# Nanobody substitutions against an archaeal elongation factor-like protein

## The target and its binding site

The target was a translation elongation factor-like protein from Archaea, possibly a single domain of it. The site was mostly a surface of strands, with a short helical segment and several loops at its edges.

Target sequence: MEKMNEEKNVGVVIQYFAKAQAAAVQITEGEVKVGDTLRFKGSTTDFEQEIDSMQVDRNPVQNAKAGEAVGIAVKERVRPNDKVFLVQ

Starting nanobody (VHH, 120 residues): QVQLQESGGGLVQAGGSLRLSCAASGSIFSILFEGWYRQAPGKEREFVAGIFTTGGEYYADSVKGRFTISRDNDTVYLQMNSLKPEDTAVYYCAAIVIGGGGSFDFDMYWGQGTQVTVSS

Residues are numbered sequentially along each chain, without an antibody numbering scheme. All structures and binding outcomes were computed, and none was measured.

In the starting model, binder CDR1 lay against target I14 and Q15, and CDR2 covered target V12 to I14, P80 and N81. CDR3 spread over target F17 and an alanine-rich patch, forming salt bridges with target R58. The binder's framework met target Q26, T28 and G67.

Each design was built on and compared with the reference, meaning the best design up to that point. All substitutions were in the binder.

## CDR2 and the CDR3 loop

With F52V+F104I, the target was predicted to be held more weakly. Binder F52 had covered target V13, I14, P80 and N81, whereas valine reached only N81. Isoleucine at 104 kept target F17, A20, A22 and G71 but lost A23 and Q55. Reduced packing may have contributed, although the two substitutions could not be separated. Neither was kept.

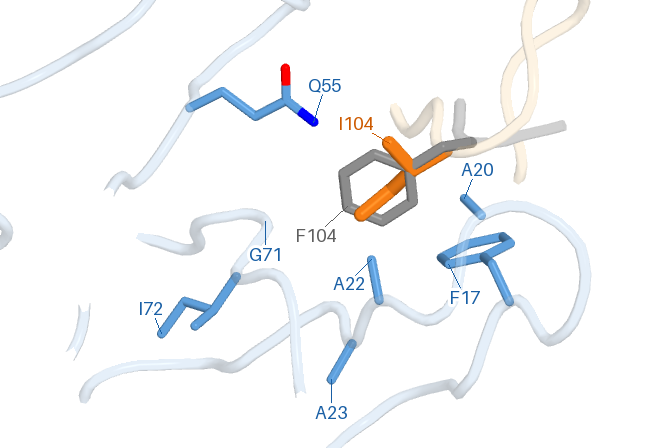
F104I near target F17, A20, A22 and G71, with the old side chain gray, the new one orange and target residues blue. Only one of the repeated predictions is pictured each time, with dashes for its possible hydrogen bonds; the discussion ignores those that don't recur across predictions.

G102D was predicted to match the reference and was not retained. The CDR3 glycine had no steady target contact, and aspartate only grazed target K19. The charges were complementary but probably met too loosely to matter.

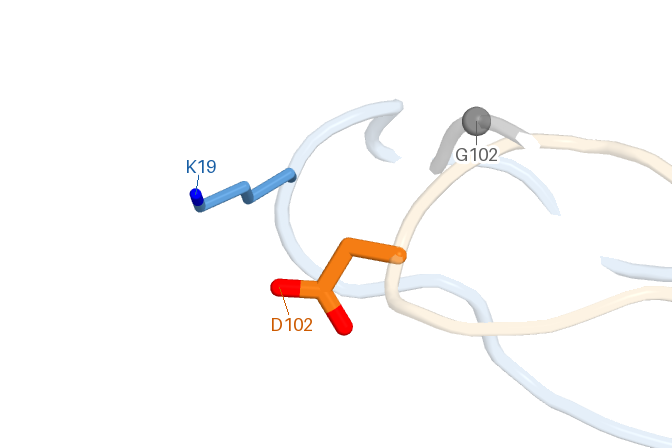
G102D near target K19, with the old binder laid onto the new pose.

Our calculations indicated that I98V was neutral toward complex formation. Binder I98, in CDR3, had rested against target F17, which the shorter valine hardly reached. That contact therefore seemed to contribute little, and isoleucine stayed.

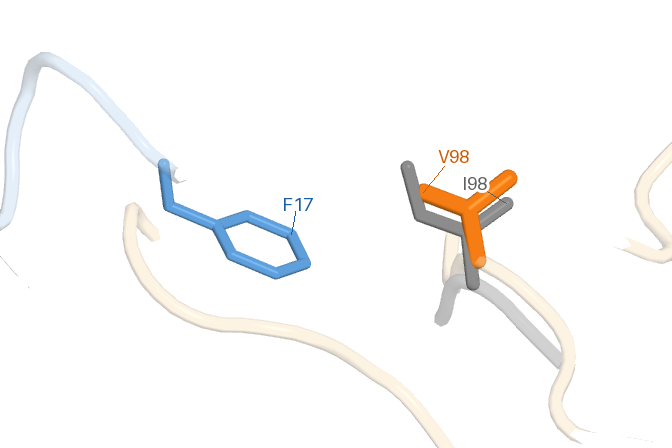
I98V beside target F17.

With M108L, the target was expected to be held about as tightly as before. The CDR3 methionine had lain against target A69, while leucine brushed Q26, G67 and A69. Exchanging a flexible hydrophobic side chain for a branched one appeared to matter little here, and the reference was unchanged.

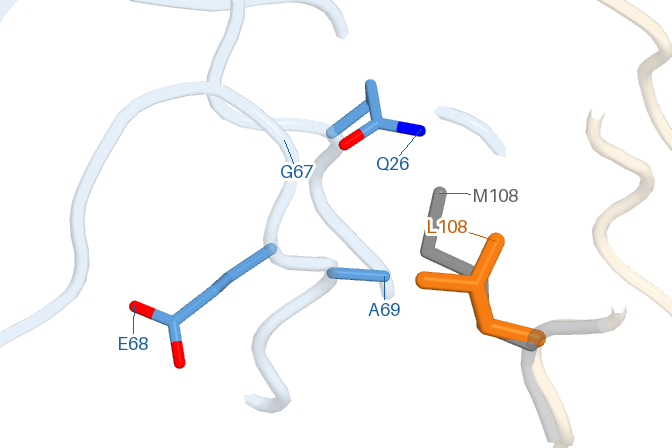
M108L near target Q26, G67, E68 and A69.

## The surface around target N81 and K19

T54D was predicted to outperform the reference and was carried forward. Neither threonine nor aspartate at this CDR2 position touched the target steadily. The only new feature was binder K64 approaching the like-charged target K83, so the contacts did not explain the gain.

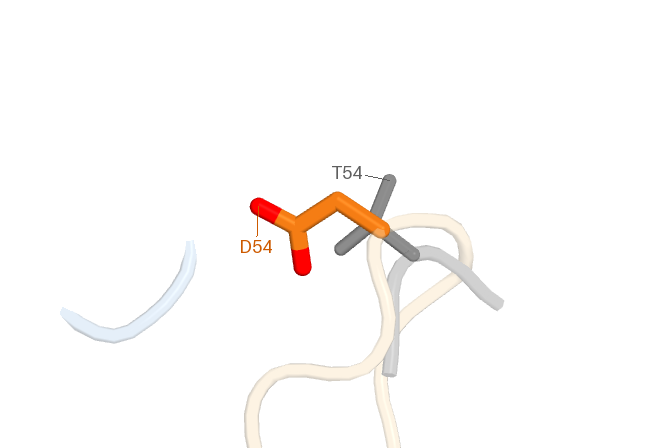
T54D, with no target residue close enough to be drawn.

By our calculations, L32P+Y58R strongly disfavored complex formation. In CDR1, proline kept the leucine's contact with target I14 but lost Q15. In CDR2, arginine gave up the tyrosine's hydrogen bond to target N9 and its packing against T28. It formed hydrogen bonds with target N81 but placed a positive charge near K83. Charge repulsion or proline's constraint on the backbone could have been responsible, and the pair was discarded.

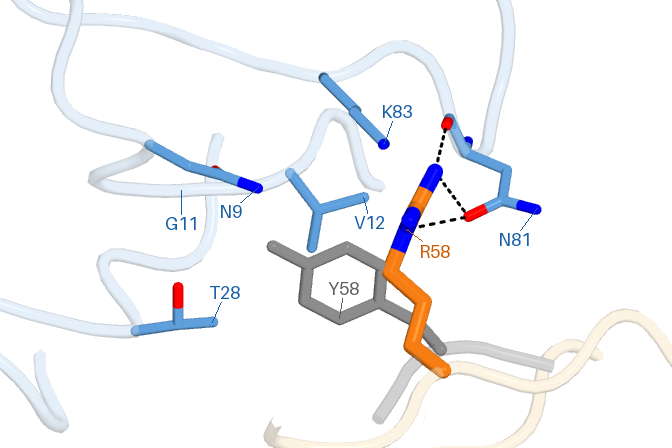
Y58R among target N9, V12, T28, N81 and K83.

When G102D was added to the T54D reference, the predicted hold on the target was essentially unchanged. Aspartate again just skimmed target K19, which glycine had not engaged. Binder I96 gained contact with target Q26 and A69 to no evident benefit, and the substitution was set aside.

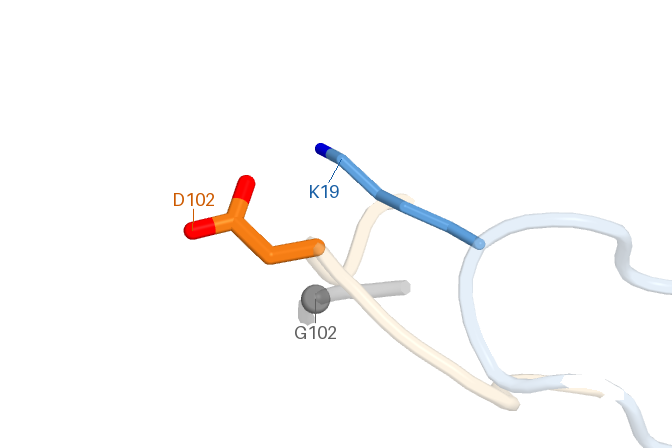
G102D beside target K19.

F52L was computed to surpass the reference and joined T54D in the new one. Phenylalanine had spanned target V12, V13, I14, P80 and N81, whereas leucine settled on I14 and N81. Binder Y58 left target N9 and T28 and formed a hydrogen bond with N81. Binder F33 and F47 gained packing against target Q26, and the like-charge approach to K83 disappeared.

Leucine may have let its neighbors seat better while still reaching target I14. The earlier valine design had shown some of the same rearrangements but lacked that reach.

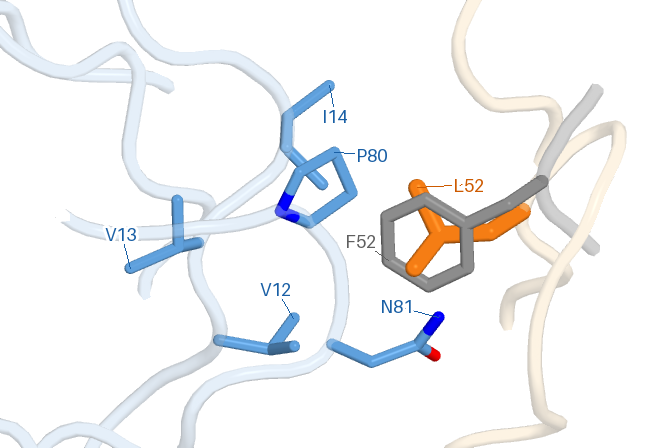
F52L against target V12, V13, I14, P80 and N81.

## The three CDRs across the strands

Our calculations indicated that L32T+G56Y strongly disfavored binding, and neither was kept. In the reference, binder L32 lay on target I14 and Q15, and G56 in CDR2 lightly touched N81. The variant could not be placed on the target with confidence, so its contacts were unknown. Lost hydrophobic surface at 32 and added bulk at 56 were both plausible causes.

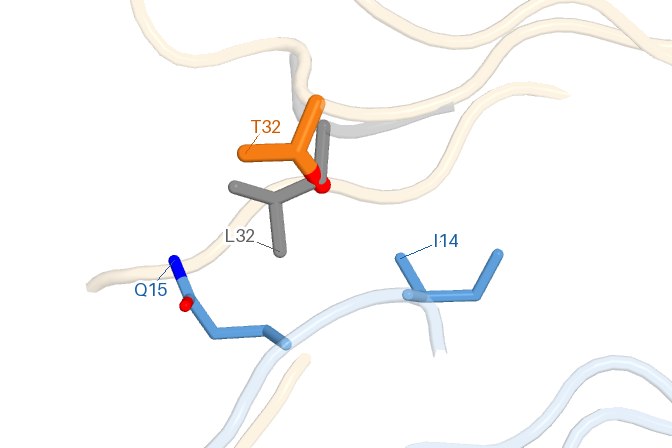
L32T near target I14 and Q15, with the variant laid onto the earlier design's pose.

With L52T+F106G, the target was expected to be held far more weakly, and the pair was dropped. Binder L52 had packed against target I14 and N81, and F106 against F17, A24, A69 and G71. No reliable binding geometry emerged. Both substitutions removed nonpolar surface, so either might have undermined the interface.

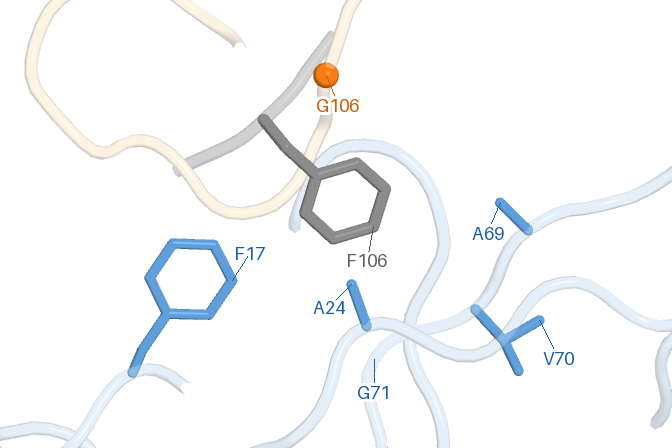
F106G near target F17, A24, A69, V70 and G71.

Y58L was predicted to fall far below the reference and was not adopted. The binder tyrosine had both rested on target V12 and hydrogen-bonded to N81, and with leucine the placement became uncertain. Leucine has neither a flat ring nor a polar group, suggesting that hydrophobicity alone was insufficient here.

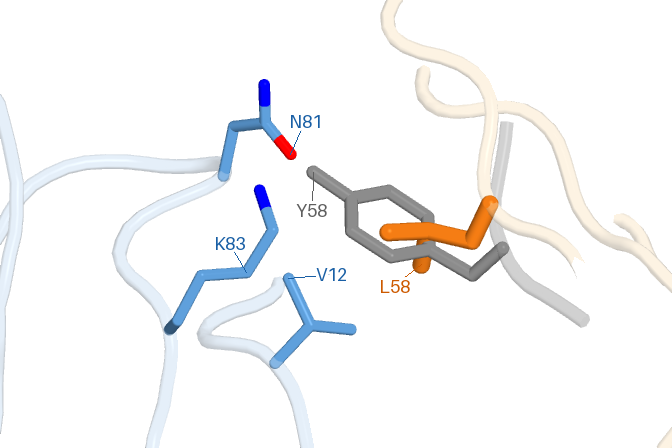
Y58L near target V12, N81 and K83.

In our calculations, F106L strongly disfavored complex formation, again leaving no dependable model. The CDR3 ring had lain beside target F17 and across A24, A69 and G71. Such small residues leave a shallow floor that a broad ring can cover, presumably better than leucine or the earlier glycine could. Phenylalanine stayed.

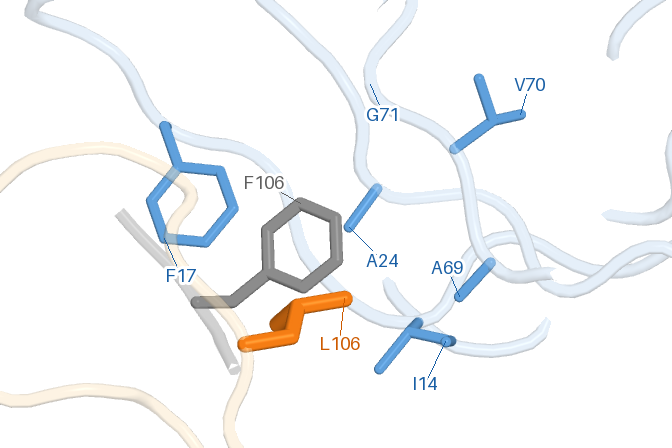
F106L near target I14, F17, A24, A69 and G71.

With L32E+F33Q, a much weaker hold on the target was predicted, and the pair was rejected. These CDR1 residues had flanked target I14, with L32 also meeting Q15 and F33 meeting Q26. The variant's placement was unresolved. Charged and polar side chains would be poor partners for an isoleucine, although their separate effects were unknown.

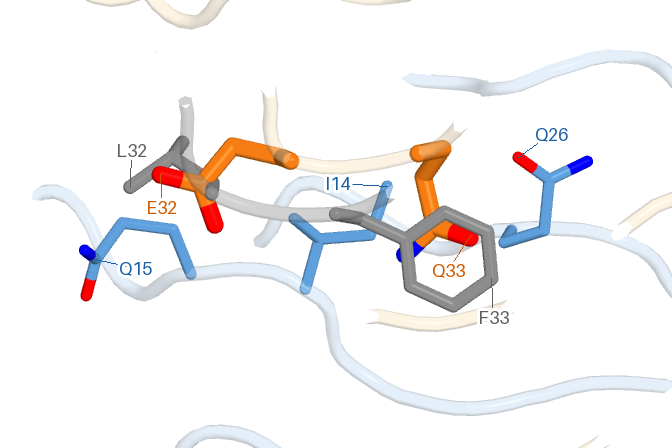
L32E+F33Q near target I14, Q15 and Q26.

Y58H+G102D was predicted to outperform the reference, and both substitutions were carried forward. Like tyrosine, histidine packed against target V12 and hydrogen-bonded to N81, while binder D102 merely grazed target K19. G102D had been neutral alone on earlier references, making histidine the likelier contributor, though it was never tested by itself. A compact polar ring may have fitted better, but the unchanged contacts at 58 did not establish why.

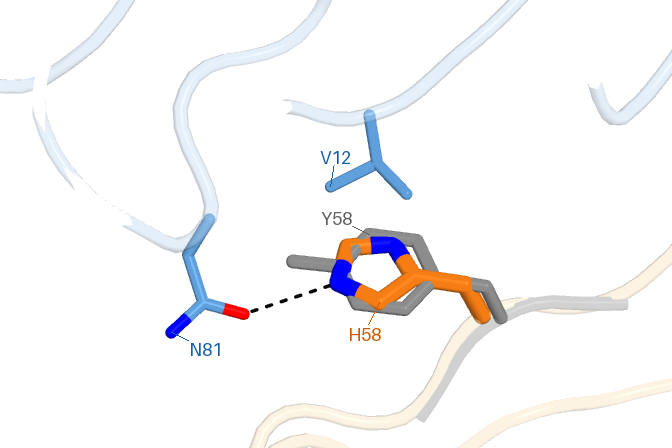
Y58H beside target V12 and N81.

## The CDR3 face and the edge of CDR2

Our calculations indicated that F104G+D107N was roughly neutral toward binding, and it was not retained. Binder F104 had covered target F17, A20, A22, A23, Q55 and G71, whereas glycine scarcely met F17. Asparagine at 107 lost the salt bridge to target R58 and only brushed D57, while binder D105 gained packing against that arginine.

The contacts did not explain why so much could be removed at so little predicted cost. The result also suggested that losing the ring at 104 was not, by itself, what had set back F52V+F104I.

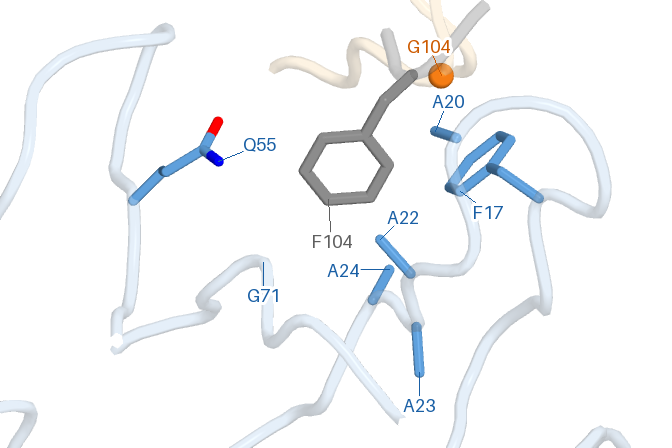
F104G near target F17, A20, A22, A23, Q55 and G71.

With G56L+I98L, the target was modelled as being held more weakly, so both were discarded. Leucine at 98 packed against target F17 as isoleucine had. Leucine at 56 pressed on target N81, which glycine had only skimmed, and a hydrogen bond that binder D54 made to N81 in this reference was lost. Crowding of that polar contact was a plausible, though unisolated, cause.

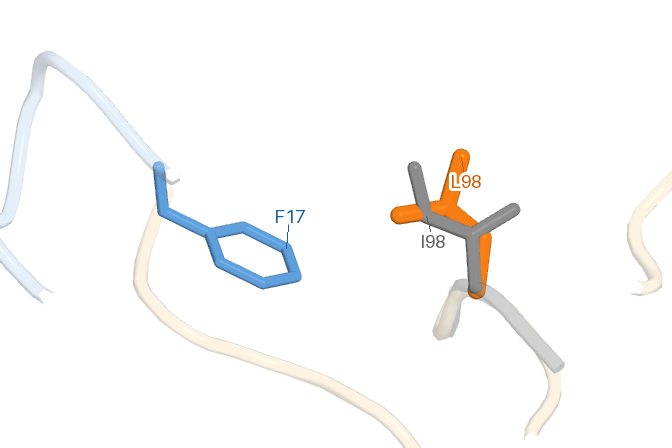
I98L beside target F17.

I98V, tried on the current reference, was predicted to match it. Once more, the isoleucine's packing against target F17 dwindled to a slight touch with valine, supporting the view that this contact was peripheral. The reference stood.

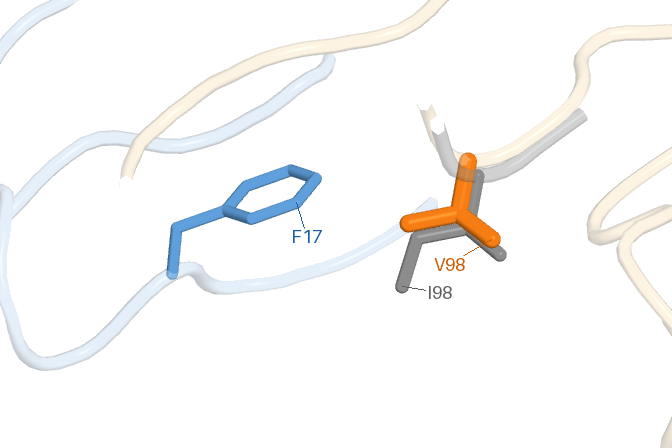
I98V near target F17.

By our calculations, I96F disfavored complex formation and was not adopted. The CDR3 isoleucine had contacted target I14 and A69, and phenylalanine added A24. Because binder F106 also used A24 and A69, another ring may have crowded the patch, although the contacts themselves showed no penalty.

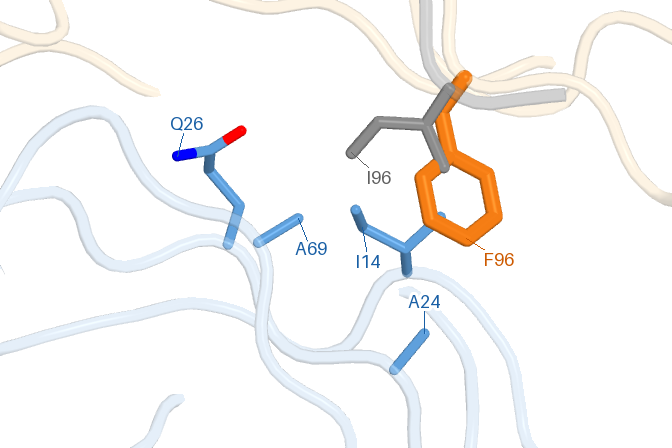
I96F among target I14, A24, Q26 and A69.

With D105E, the target was expected to be held about equally tightly. The CDR3 aspartate had formed a salt bridge with target R58, whereas the longer glutamate only brushed R58 and F17. Binder M108 gained contact with target A69. Precise charge pairing appeared dispensable here, and aspartate stayed.

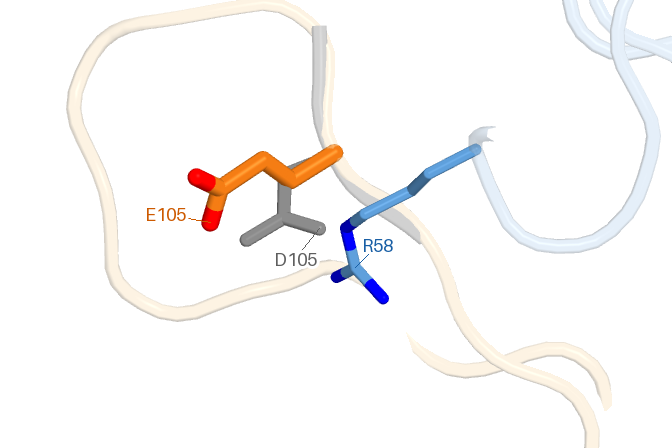
D105E beside target R58.

## The interface as a whole

The best design carried F52L+T54D+Y58H+G102D. It was predicted to bind far better than the starting nanobody, with a confidently modelled interface.

Final sequence: QVQLQESGGGLVQAGGSLRLSCAASGSIFSILFEGWYRQAPGKEREFVAGILTDGGEHYADSVKGRFTISRDNDTVYLQMNSLKPEDTAVYYCAAIVIGGGDSFDFDMYWGQGTQVTVSS

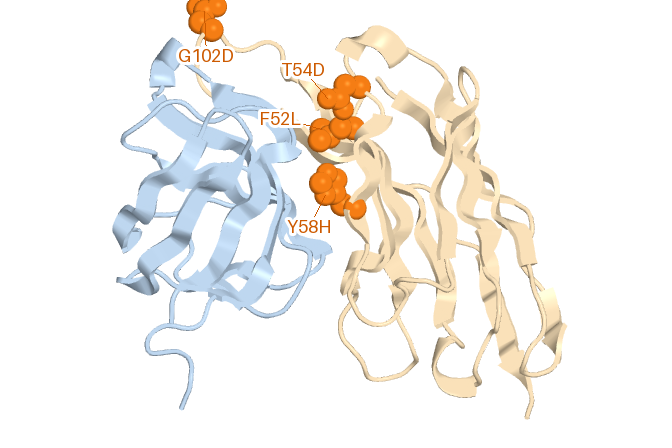
The final complex, with the target pale blue, the binder pale orange and side chains that differ from the start shown as orange spheres.

The predictions favored a hydrophobic center, with binder F106 over target F17, A24, A69 and G71, and a moderately sized isoleucine at 96 beside it. Leucine at 106 and phenylalanine at 96 were both unfavorable. They also favored keeping binder L32 and F33 against target I14, although these were only ever changed in pairs of substitutions.

Around target N81, the preferred CDR2 had leucine at 52, aspartate at 54 and a polar ring at 58, with histidine in the best design. Leucine at 58 was strongly disfavored. Evidence from paired substitutions also argued against arginine at 58, bulk at 56, and valine or threonine at 52.

Binder positions 98, 102, 104, 105, 107 and 108 appeared more tolerant, even where a change loosened packing or broke a salt bridge to target R58. Overall, the predictions favored preserving the ring at 106 and the nonpolar cover of target I14, while leaving room for hydrogen bonds to target N81.